Nanobody substitutions at the surface of a SAV0927 family protein

The surface this nanobody covered on its target, a SAV0927 family protein from Bacillaceae, was mostly helical, with a strand and some loops contributing. It mixed small and hydrophobic side chains with charged ones. All structures and effects described here came from a structure prediction model, and real binding may differ.

Target sequence: MFESIYAVDEFSNVQHLGYATEERIYNFTLVFSEQFFGKTMVICLQTGKSTLLDFDDVRNISVIKKAFHIKEDPSAHEISALLLSKIPRSNHFEEYS

Starting nanobody sequence: QVQLVESGGGLVQPGGSLRLSCAASGFTISGNLMSWVRQAPGEGFEWVSSIFGGVPLHDGDSAKGRFTTSRDDAKNTLYLQMSNLQPEDTGVYYCATLSLKGTEPGKWSWGQGTQVTVSS

The two are predicted to dock like this:
Amino acid sequence: MFESIYAVDEFSNVQHLGYATEERIYNFTLVFSEQFFGKTMVICLQTGKSTLLDFDDVRNISVIKKAFHIKEDPSAHEISALLLSKIPRSNHFEEYS
Amino acid sequence: QVQLVESGGGLVQPGGSLRLSCAASGFTISGNLMSWVRQAPGEGFEWVSSIFGGVPLHDGDSAKGRFTTSRDDAKNTLYLQMSNLQPEDTGVYYCATLSLKGTEPGKWSWGQGTQVTVSS
């Protein structure tokens, strides 16, 4: 005898991105959901990994390298910028320099 | 045509400071990924810092918080403020850029570099 702990329906935005670097091609799927509490689910088809990331995560090169198994610095910076352009900004983002 | 011209390098003593500038032309820096990359003598390239959309990207601990990247969109110029310089910071510092919206994705453009030498 099994019952659901919870079930929630929503309409959400899903974005599919293809991006090519000099080294390789990346395919990302971004799922935006209120169930992710301010994070975005990012799925990388090349690695088979999915990870919940927020604005602070995606601007961190070390997080990007680890999440998507990126070894090349130029690629990690490119992917960071690409995801930064798609992921909602933090409430505390006020400065740039 | 994309051009990046670095300046502000020179000879400084350990503990000193320098401010590097990168004057950009042929594109607007506010819409591009902008990076500082350095190469020490006999070594490979090391990404020092990047900025995109006004947001600094954190690139490990290569400078351990001693370097600050900023830009002046009105002057179309990227800056690197370097403080407490050490001999290990010696190298050629390059400004590099990438457009995420261009027809040539994944293709970086580089300046000619400016020499930074830290020695007694």

Residues are numbered sequentially along each chain, without an antibody numbering scheme. At the start, the binder's Leu33, Trp47 and Ser50 gathered around target His77, CDR2 ran alongside target Arg59 and Ile61, and CDR3 reached target Tyr19, Pro74, Glu78 and Ala81. Every substitution was made in the binder, and each design was compared with the baseline, the best sequence up to that point.

Design 1. Pro56Phe + Leu57Phe + Asp59Ser was predicted to be very harmful. In CDR2, Pro56 had grazed target Arg59, Leu57 had rested against it, and Asp59 had sat near the like charge of target Asp73. Removing that repulsion might seem attractive, but the model could no longer place the binder reliably. Adjacent aromatic rings may have been too bulky for this stretch of loop.

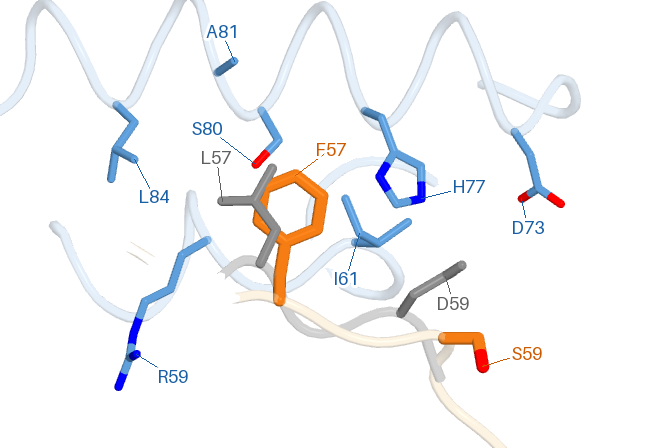
Leu57Phe and Asp59Ser on the baseline pose, with old side chains in gray, new ones in orange and target residues, including Arg59, Ile61 and Asp73, in blue. Dashes in these pictures mark polar contacts in a single prediction; a bond that most other predictions lack is treated as absent in the text.

Design 2. Gly54Trp + Trp108Gln was expected to hurt badly. Gly54 in CDR2 had made no lasting contact, whereas Trp108 in CDR3 had covered target Pro74 and Glu78 and hydrogen-bonded to the latter. No dependable complex emerged. Glutamine can donate a hydrogen bond but lacks the broad indole face, and replacing glycine may also have strained CDR2.

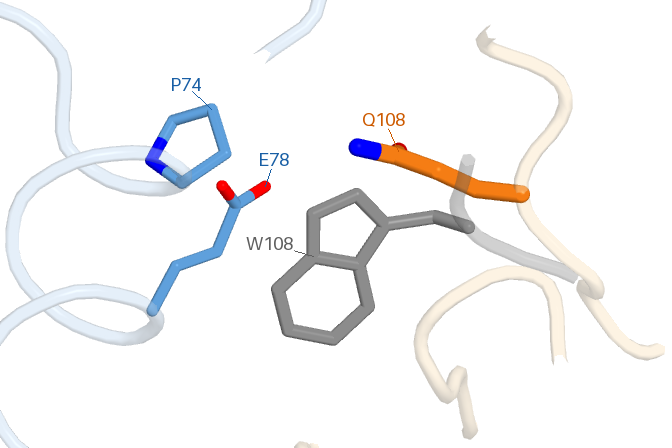
Trp108Gln on the baseline pose, beside target Pro74 and Glu78.

Design 3. With Leu33Gln + His58Phe, the nanobody was predicted to bind far worse. Leu33 in CDR1 had lain against target His77 and Ala81, while His58 in CDR2 had touched target Arg59 and formed main-chain hydrogen bonds with it and Ile61. The variant's position was uncertain. A polar amide would plausibly be a poor partner for an alanine methyl group, although the phenylalanine could have contributed too.

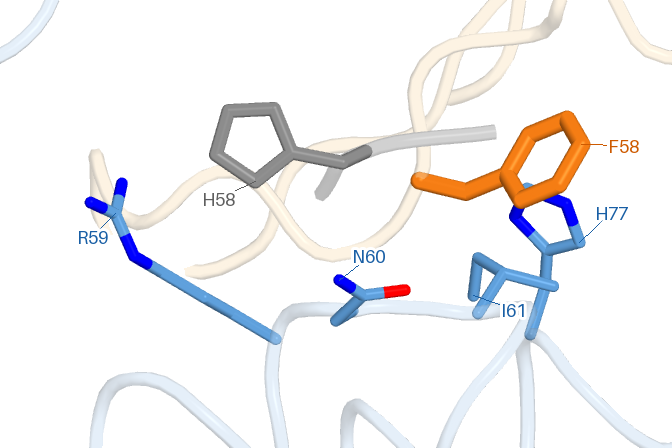
His58Phe on the baseline pose, near target Arg59, Asn60, Ile61 and His77.

Design 4. Leu33Asn + Gly54Leu was also predicted to do severe harm, leaving no credible binding geometry. Asparagine resembles leucine in shape but is polar, so it probably suited the contact with target His77 and Ala81 less well. Gly54 had no steady contact to lose, and any cost there may have come from crowding or backbone strain.

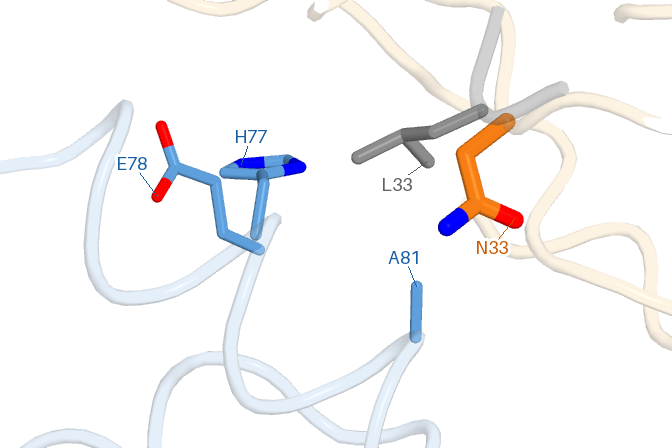
Leu33Asn on the baseline pose, facing target His77, Glu78 and Ala81.

Design 5. Leu33Met + Leu57Tyr was expected to hurt greatly. The leucines had met target His77 and Ala81, and target Arg59, respectively, and without them the model found no convincing arrangement. Methionine preserved hydrophobicity, so polarity at 33 could not explain this result. Either the branched shape mattered there or, as suspected in design 1, position 57 had little room for a ring.

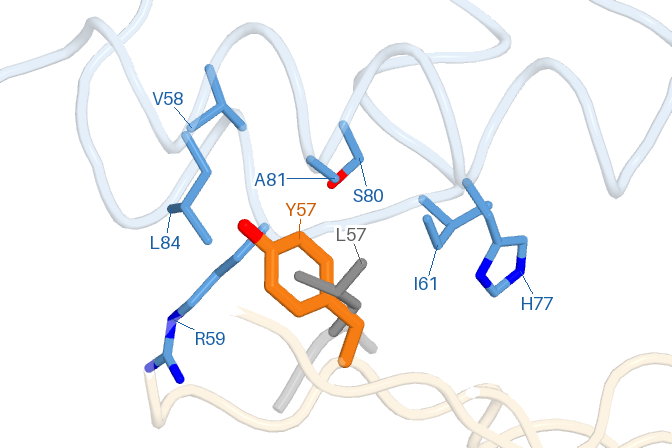
Leu57Tyr on the baseline pose, among target Arg59, Ile61, Ser80, Ala81 and Leu84.

Design 6. For Ser50Thr + Val55Lys + Pro56Ile, the prediction was much worse binding. Of these CDR2 residues, Ser50 had hydrogen-bonded to target His77, Val55 had nestled against target Phe55, Arg59 and Leu84, and Pro56 had been peripheral. The complex became ill defined. Lysine was the likeliest suspect, since it would bring a positive charge to a largely hydrophobic patch beside an arginine.

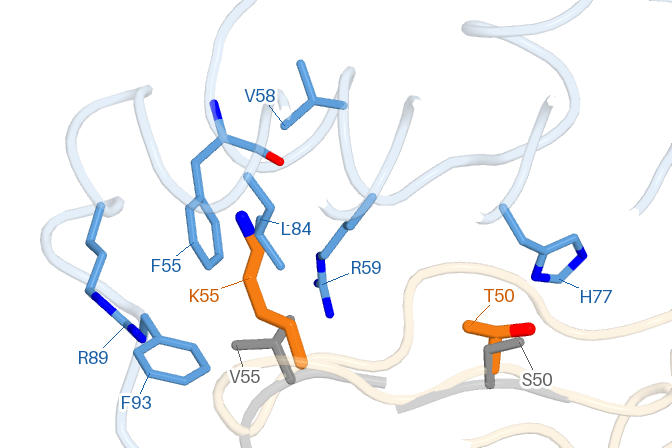
Val55Lys and Ser50Thr on the baseline pose, with target Phe55, Arg59, His77 and Leu84.

Design 7. Pro56Val + Lys101Phe was predicted to be helpful, and it became the baseline. Val56 only brushed target Arg59, as proline had. In CDR3, Lys101 had lacked a stable partner, but Phe101 settled against target Leu82, and the binder's Leu57 also gained contact with target Ala81. Covering a leucine with an aromatic ring was a plausible source of the gain, though the substitutions were not tested separately.

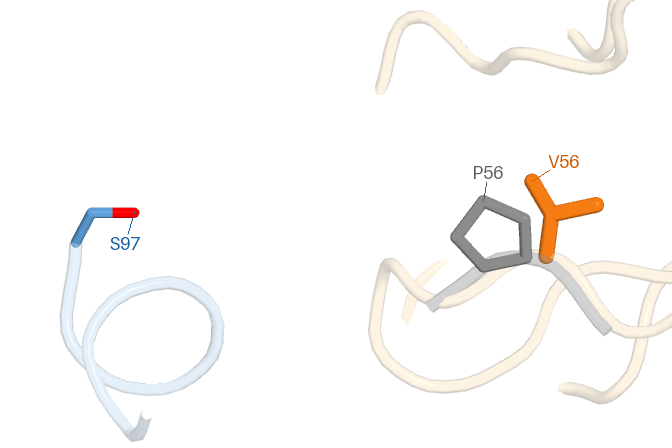
Pro56Val, with target Ser97 nearby.

Design 8. Gly53Glu + His58Thr was expected to help, and both substitutions were carried forward. In CDR2, Glu53 kept glycine's backbone hydrogen bond to target Arg89 and added a salt bridge to it. His58 had by now paired only with the main chain of target Ile61, whereas Thr58 paired with that of Arg59 as well, perhaps because threonine favors an extended backbone. Either change could have outweighed the loss of a contact between the binder's Leu33 and target Glu78.

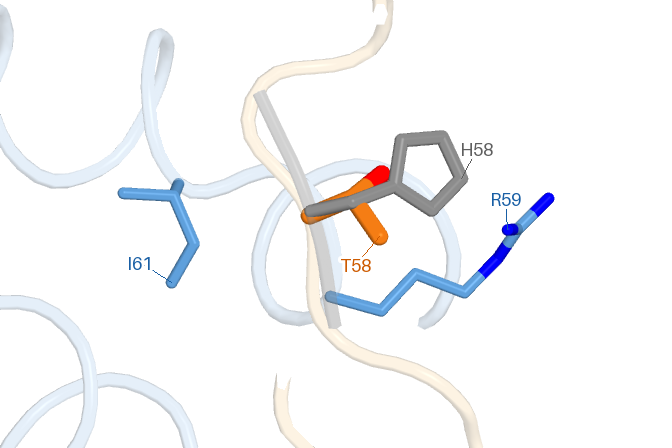
His58Thr alongside target Arg59 and Ile61.

Design 9. Glu53Asn + Thr58His + Trp108Phe was predicted to be highly harmful, and the binder had no trustworthy placement. Asparagine could not form the salt bridge to target Arg89, histidine undid the recent change beside target Arg59 and Ile61, and phenylalanine could not donate tryptophan's hydrogen bond to target Glu78. Earlier baselines had docked with His58, so the other substitutions, or the combination, were more probably responsible.

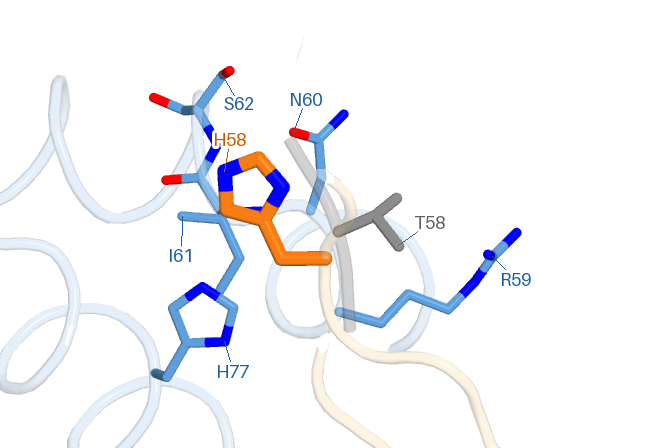
Thr58His on the baseline pose, near target Arg59, Asn60, Ile61 and Ser62.

Design 10. The Phe52Pro + Val56Leu variant was predicted to bind much worse. Phe52 in CDR2 had covered target Ala81 and Leu84, while Val56 had scarcely reached target Arg59. The model could not settle on a complex. Proline would remove a large hydrophobic surface and constrain the backbone, which made it a likelier cause than the mild change at 56.

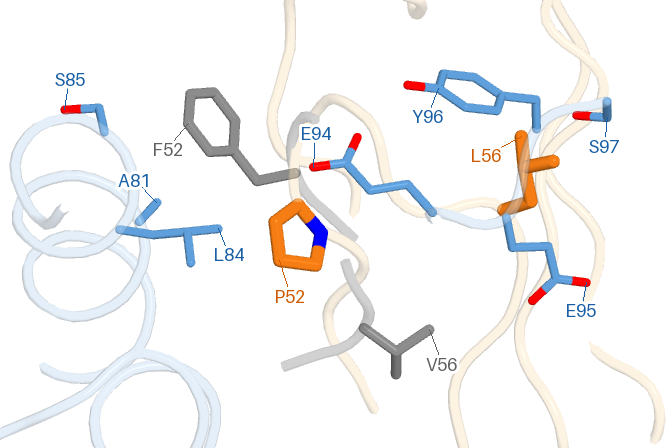
Phe52Pro and Val56Leu on the baseline pose, with target Ala81, Leu84 and Ser85.

Design 11. Ser50Ile + Gly54Leu was expected to hurt severely and gave no reliable docking. Isoleucine removed the hydroxyl that had bonded to target His77 and put more bulk in its place. Gly54 still had no regular target partner, but this was another poor result with a large residue there, so the blame could not be assigned to position 50 alone.

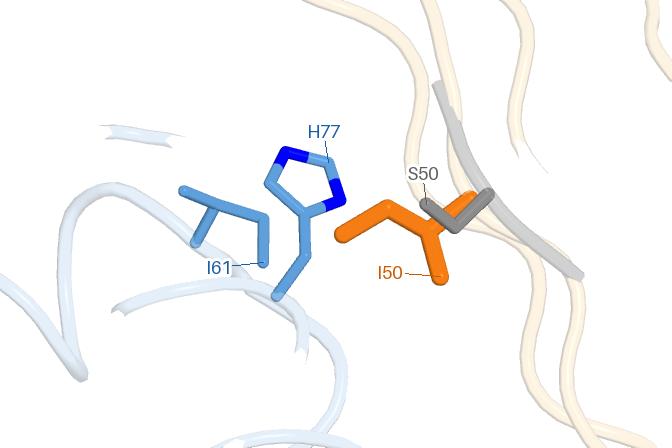
Ser50Ile on the baseline pose, next to target Ile61 and His77.

Design 12. Leu33Glu + Ser50Asn + Pro105Leu was likewise predicted to be very harmful. Leu33 had touched target Ala81, Ser50 had bonded to target His77, and Pro105 in CDR3 had skimmed target Tyr19 and Ala20. The new interface could not be defined. Glutamate would place a charge by the alanine and near target Glu78, and asparagine may not have matched serine's hydrogen-bond geometry.

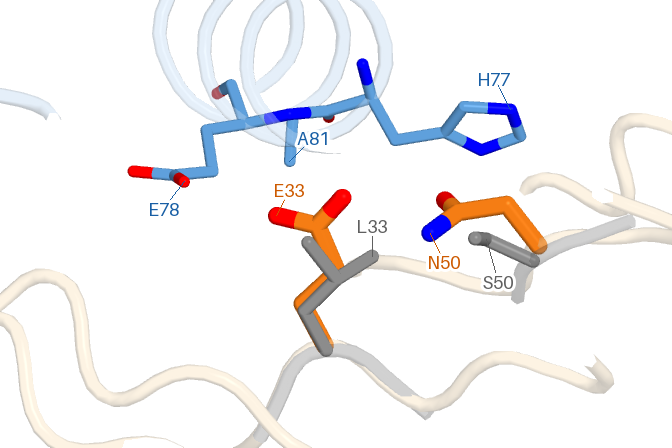
Leu33Glu and Ser50Asn on the baseline pose, facing target His77, Glu78 and Ala81.

Design 13. Val56Tyr + Asp59Leu was predicted to bind worse. Tyr56 gained a backbone hydrogen bond to target Arg59, and Leu59 touched target Ile61 as aspartate had. The binder's Thr58 added contacts with target Arg59 and Asn60, and its Trp108 with target His77. However, Leu33, Ser50 and Val55 lost their packing against target Ala81, His77 and Leu84, respectively. The additions apparently did not repay that loosening along the helix.

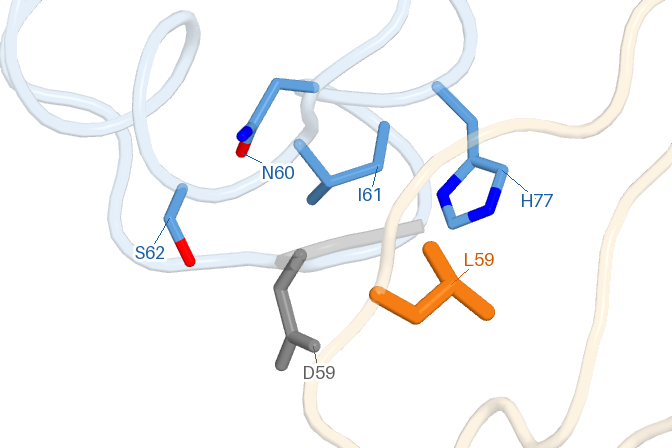
Asp59Leu near target Asn60, Ile61, Ser62 and His77.

Design 14. Thr58Ile + Trp108Phe was expected to hurt. Ile58 preserved the main-chain pairing with target Arg59 and Ile61 and added packing against the arginine. Phe108 still met target Glu78, but lost both the hydrogen bond to it and the contact with target Pro74. The visible losses thus pointed to the smaller ring, which lacks the indole NH. Since this variant still docked, Phe108 alone probably did not explain the collapse in design 9.

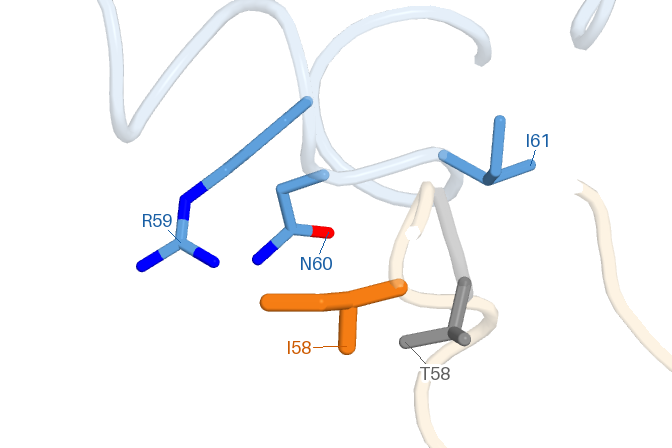
Thr58Ile alongside target Arg59, Asn60 and Ile61.

Design 15. Great harm was predicted for Ser50Asp + Phe101Pro, and the binding mode was left unresolved. Aspartate put a charge where a small neutral hydroxyl had met target His77. Proline removed the ring lying against target Leu82 and may have reshaped CDR3. Either could have been costly.

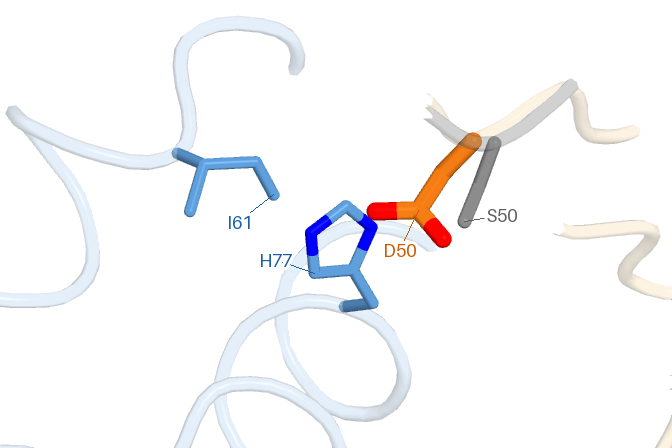
Ser50Asp on the baseline pose, next to target Ile61 and His77.

Design 16. Val56Pro + Gly102Ser was predicted to be harmless but no improvement, so the baseline stayed. Either residue at 56 just grazed target Arg59, neither residue at 102 in CDR3 engaged the target steadily, and the binder's Leu33 regained contact with target Glu78. That proline could return without evident cost suggested that Phe101 had supplied most of the benefit in design 7.

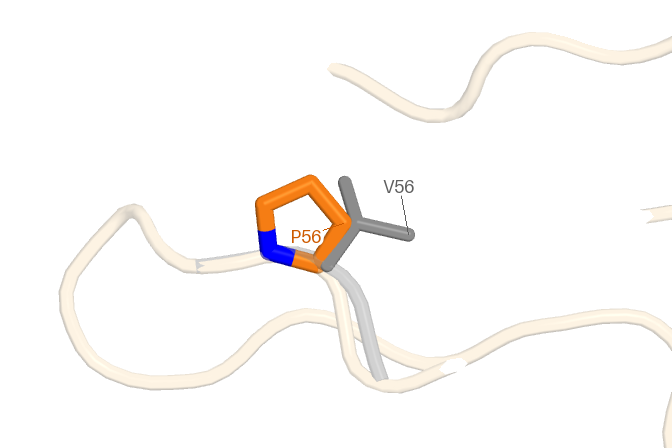
Close-up of Val56Pro, with no target residue near enough to be drawn.

Design 17. With Leu98Val + Thr103Ser + Gly106Ile, all in CDR3, the nanobody was predicted to bind better, and this became the baseline. Val98 kept leucine's contact with target Glu78, and position 103 remained unengaged. Ile106 gave up glycine's faint contacts with target Tyr19, Ala20, Glu22 and Glu78. Meanwhile the binder's Leu33 and Leu100 both closed onto target Glu78. The benefit may have come indirectly from a reseated loop, with no single substitution clearly responsible.

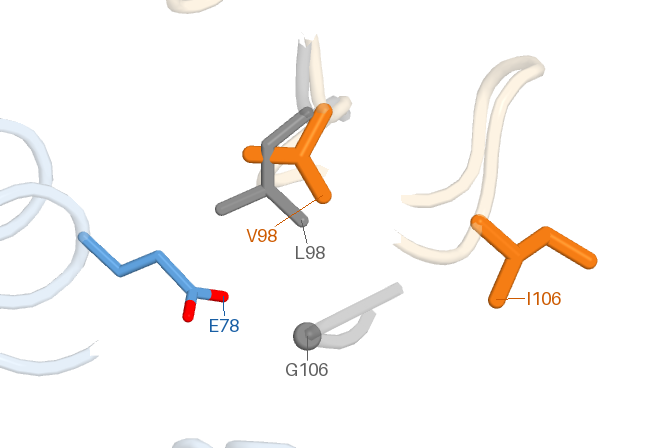
Gly106Ile and Leu98Val near target Glu78, with the previous binder laid onto the new pose.

Design 18. Leu57Ile + Thr58His + Ser99Asn was predicted to be harmful. Ile57 retained leucine's contacts with target Arg59, Ile61, Ser80 and Ala81 and added Leu84, while His58 kept the main-chain pairing with target Arg59 and Ile61. In CDR3, Asn99 lost only serine's glancing contact with target Tyr19. These contacts did not account for the decline.

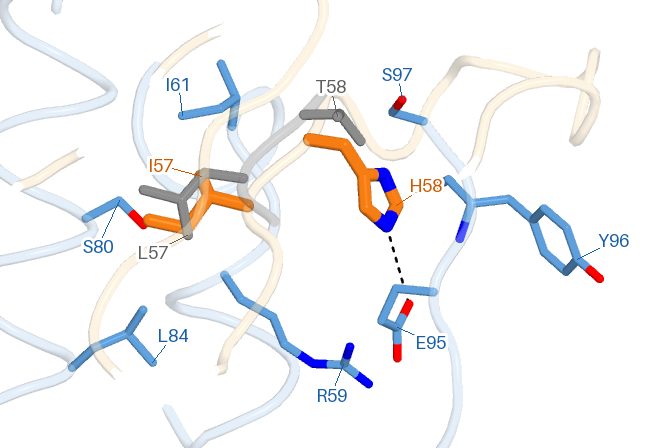
Leu57Ile and Thr58His, with target Arg59, Ile61, Ser80 and Leu84.

Design 19. Ser50Thr + Glu53Asp + Lys107Arg was expected to hurt. Thr50 maintained the hydrogen bond and packing with target His77, and Arg107 in CDR3 brushed target Glu22 as lysine had. Glu53 in this baseline only skirted target Ser85 and Arg89, whereas Asp53 formed a salt bridge with Arg89. The contacts therefore offered no explanation, and showed that gaining a salt bridge did not guarantee a better prediction.

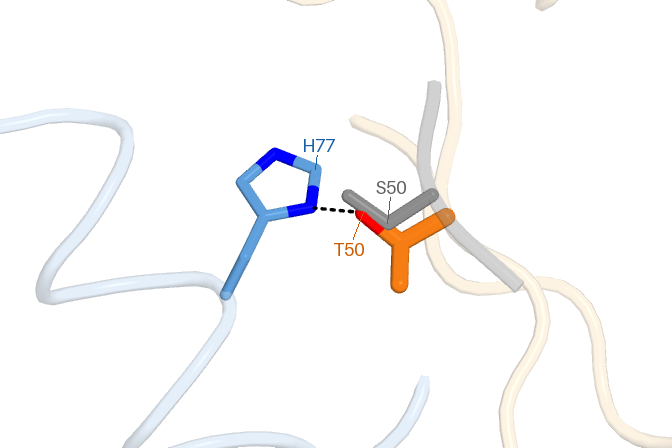
Ser50Thr beside target His77.

Design 17 was the best overall. It carried Gly53Glu + Pro56Val + His58Thr + Leu98Val + Lys101Phe + Thr103Ser + Gly106Ile and was predicted to bind far better than the starting nanobody, with a confidently modelled interface.

Final nanobody sequence: QVQLVESGGGLVQPGGSLRLSCAASGFTISGNLMSWVRQAPGEGFEWVSSIFEGVVLTDGDSAKGRFTTSRDDAKNTLYLQMSNLQPEDTGVYYCATVSLFGSEPIKWSWGQGTQVTVSS

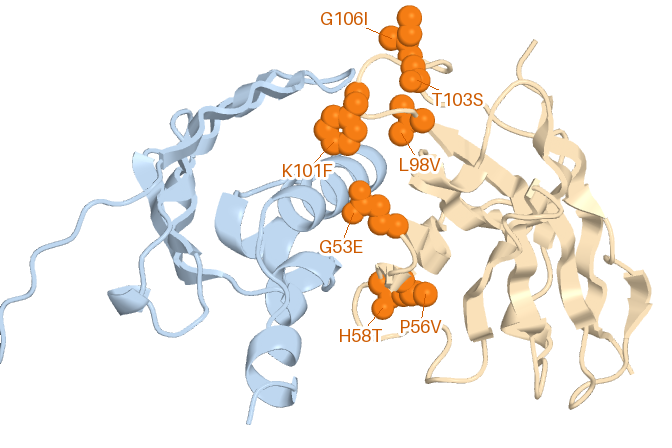
The whole final complex, with the target in pale blue, the binder in pale orange and side chains that differ from the start as orange spheres.

The predictions favored close, mainly hydrophobic coverage of the target helix from Pro74 to Leu84. In the binder, that meant leucine at 33 over target His77, Glu78 and Ala81, phenylalanine at 52 over target Ala81, and a small hydroxyl side chain at 50, preferably serine, bonded to target His77. Framework Trp47, never varied, covered target Asp73, Pro74 and His77. From CDR3, Trp108 offered a broad ring and a hydrogen-bond donor to target Glu78, Val98 and Leu100 lay against that same residue, and Phe101 extended the coverage to target Leu82.

Along CDR2, the predictions favored aliphatic Val55 against target Phe55, Arg59 and Leu84, Leu57 between target Arg59, Ile61, Ser80 and Ala81, and threonine at 58 with its main chain paired to target Arg59 and Ile61. Glutamate at 53 belonged to the best design, though its salt bridge to target Arg89 did not persist, and position 56 accepted valine or proline.

The predictions went against designs that replaced the binder's Leu33 or Trp108, enlarged Gly54, put a ring at 57, a charge at 50 or 55, or proline at 52 or 101. Because substitutions always came in groups, these were warnings about combinations more than verdicts on single residues. Overall, the model favored adding hydrophobic coverage while leaving the existing fit against the helix intact.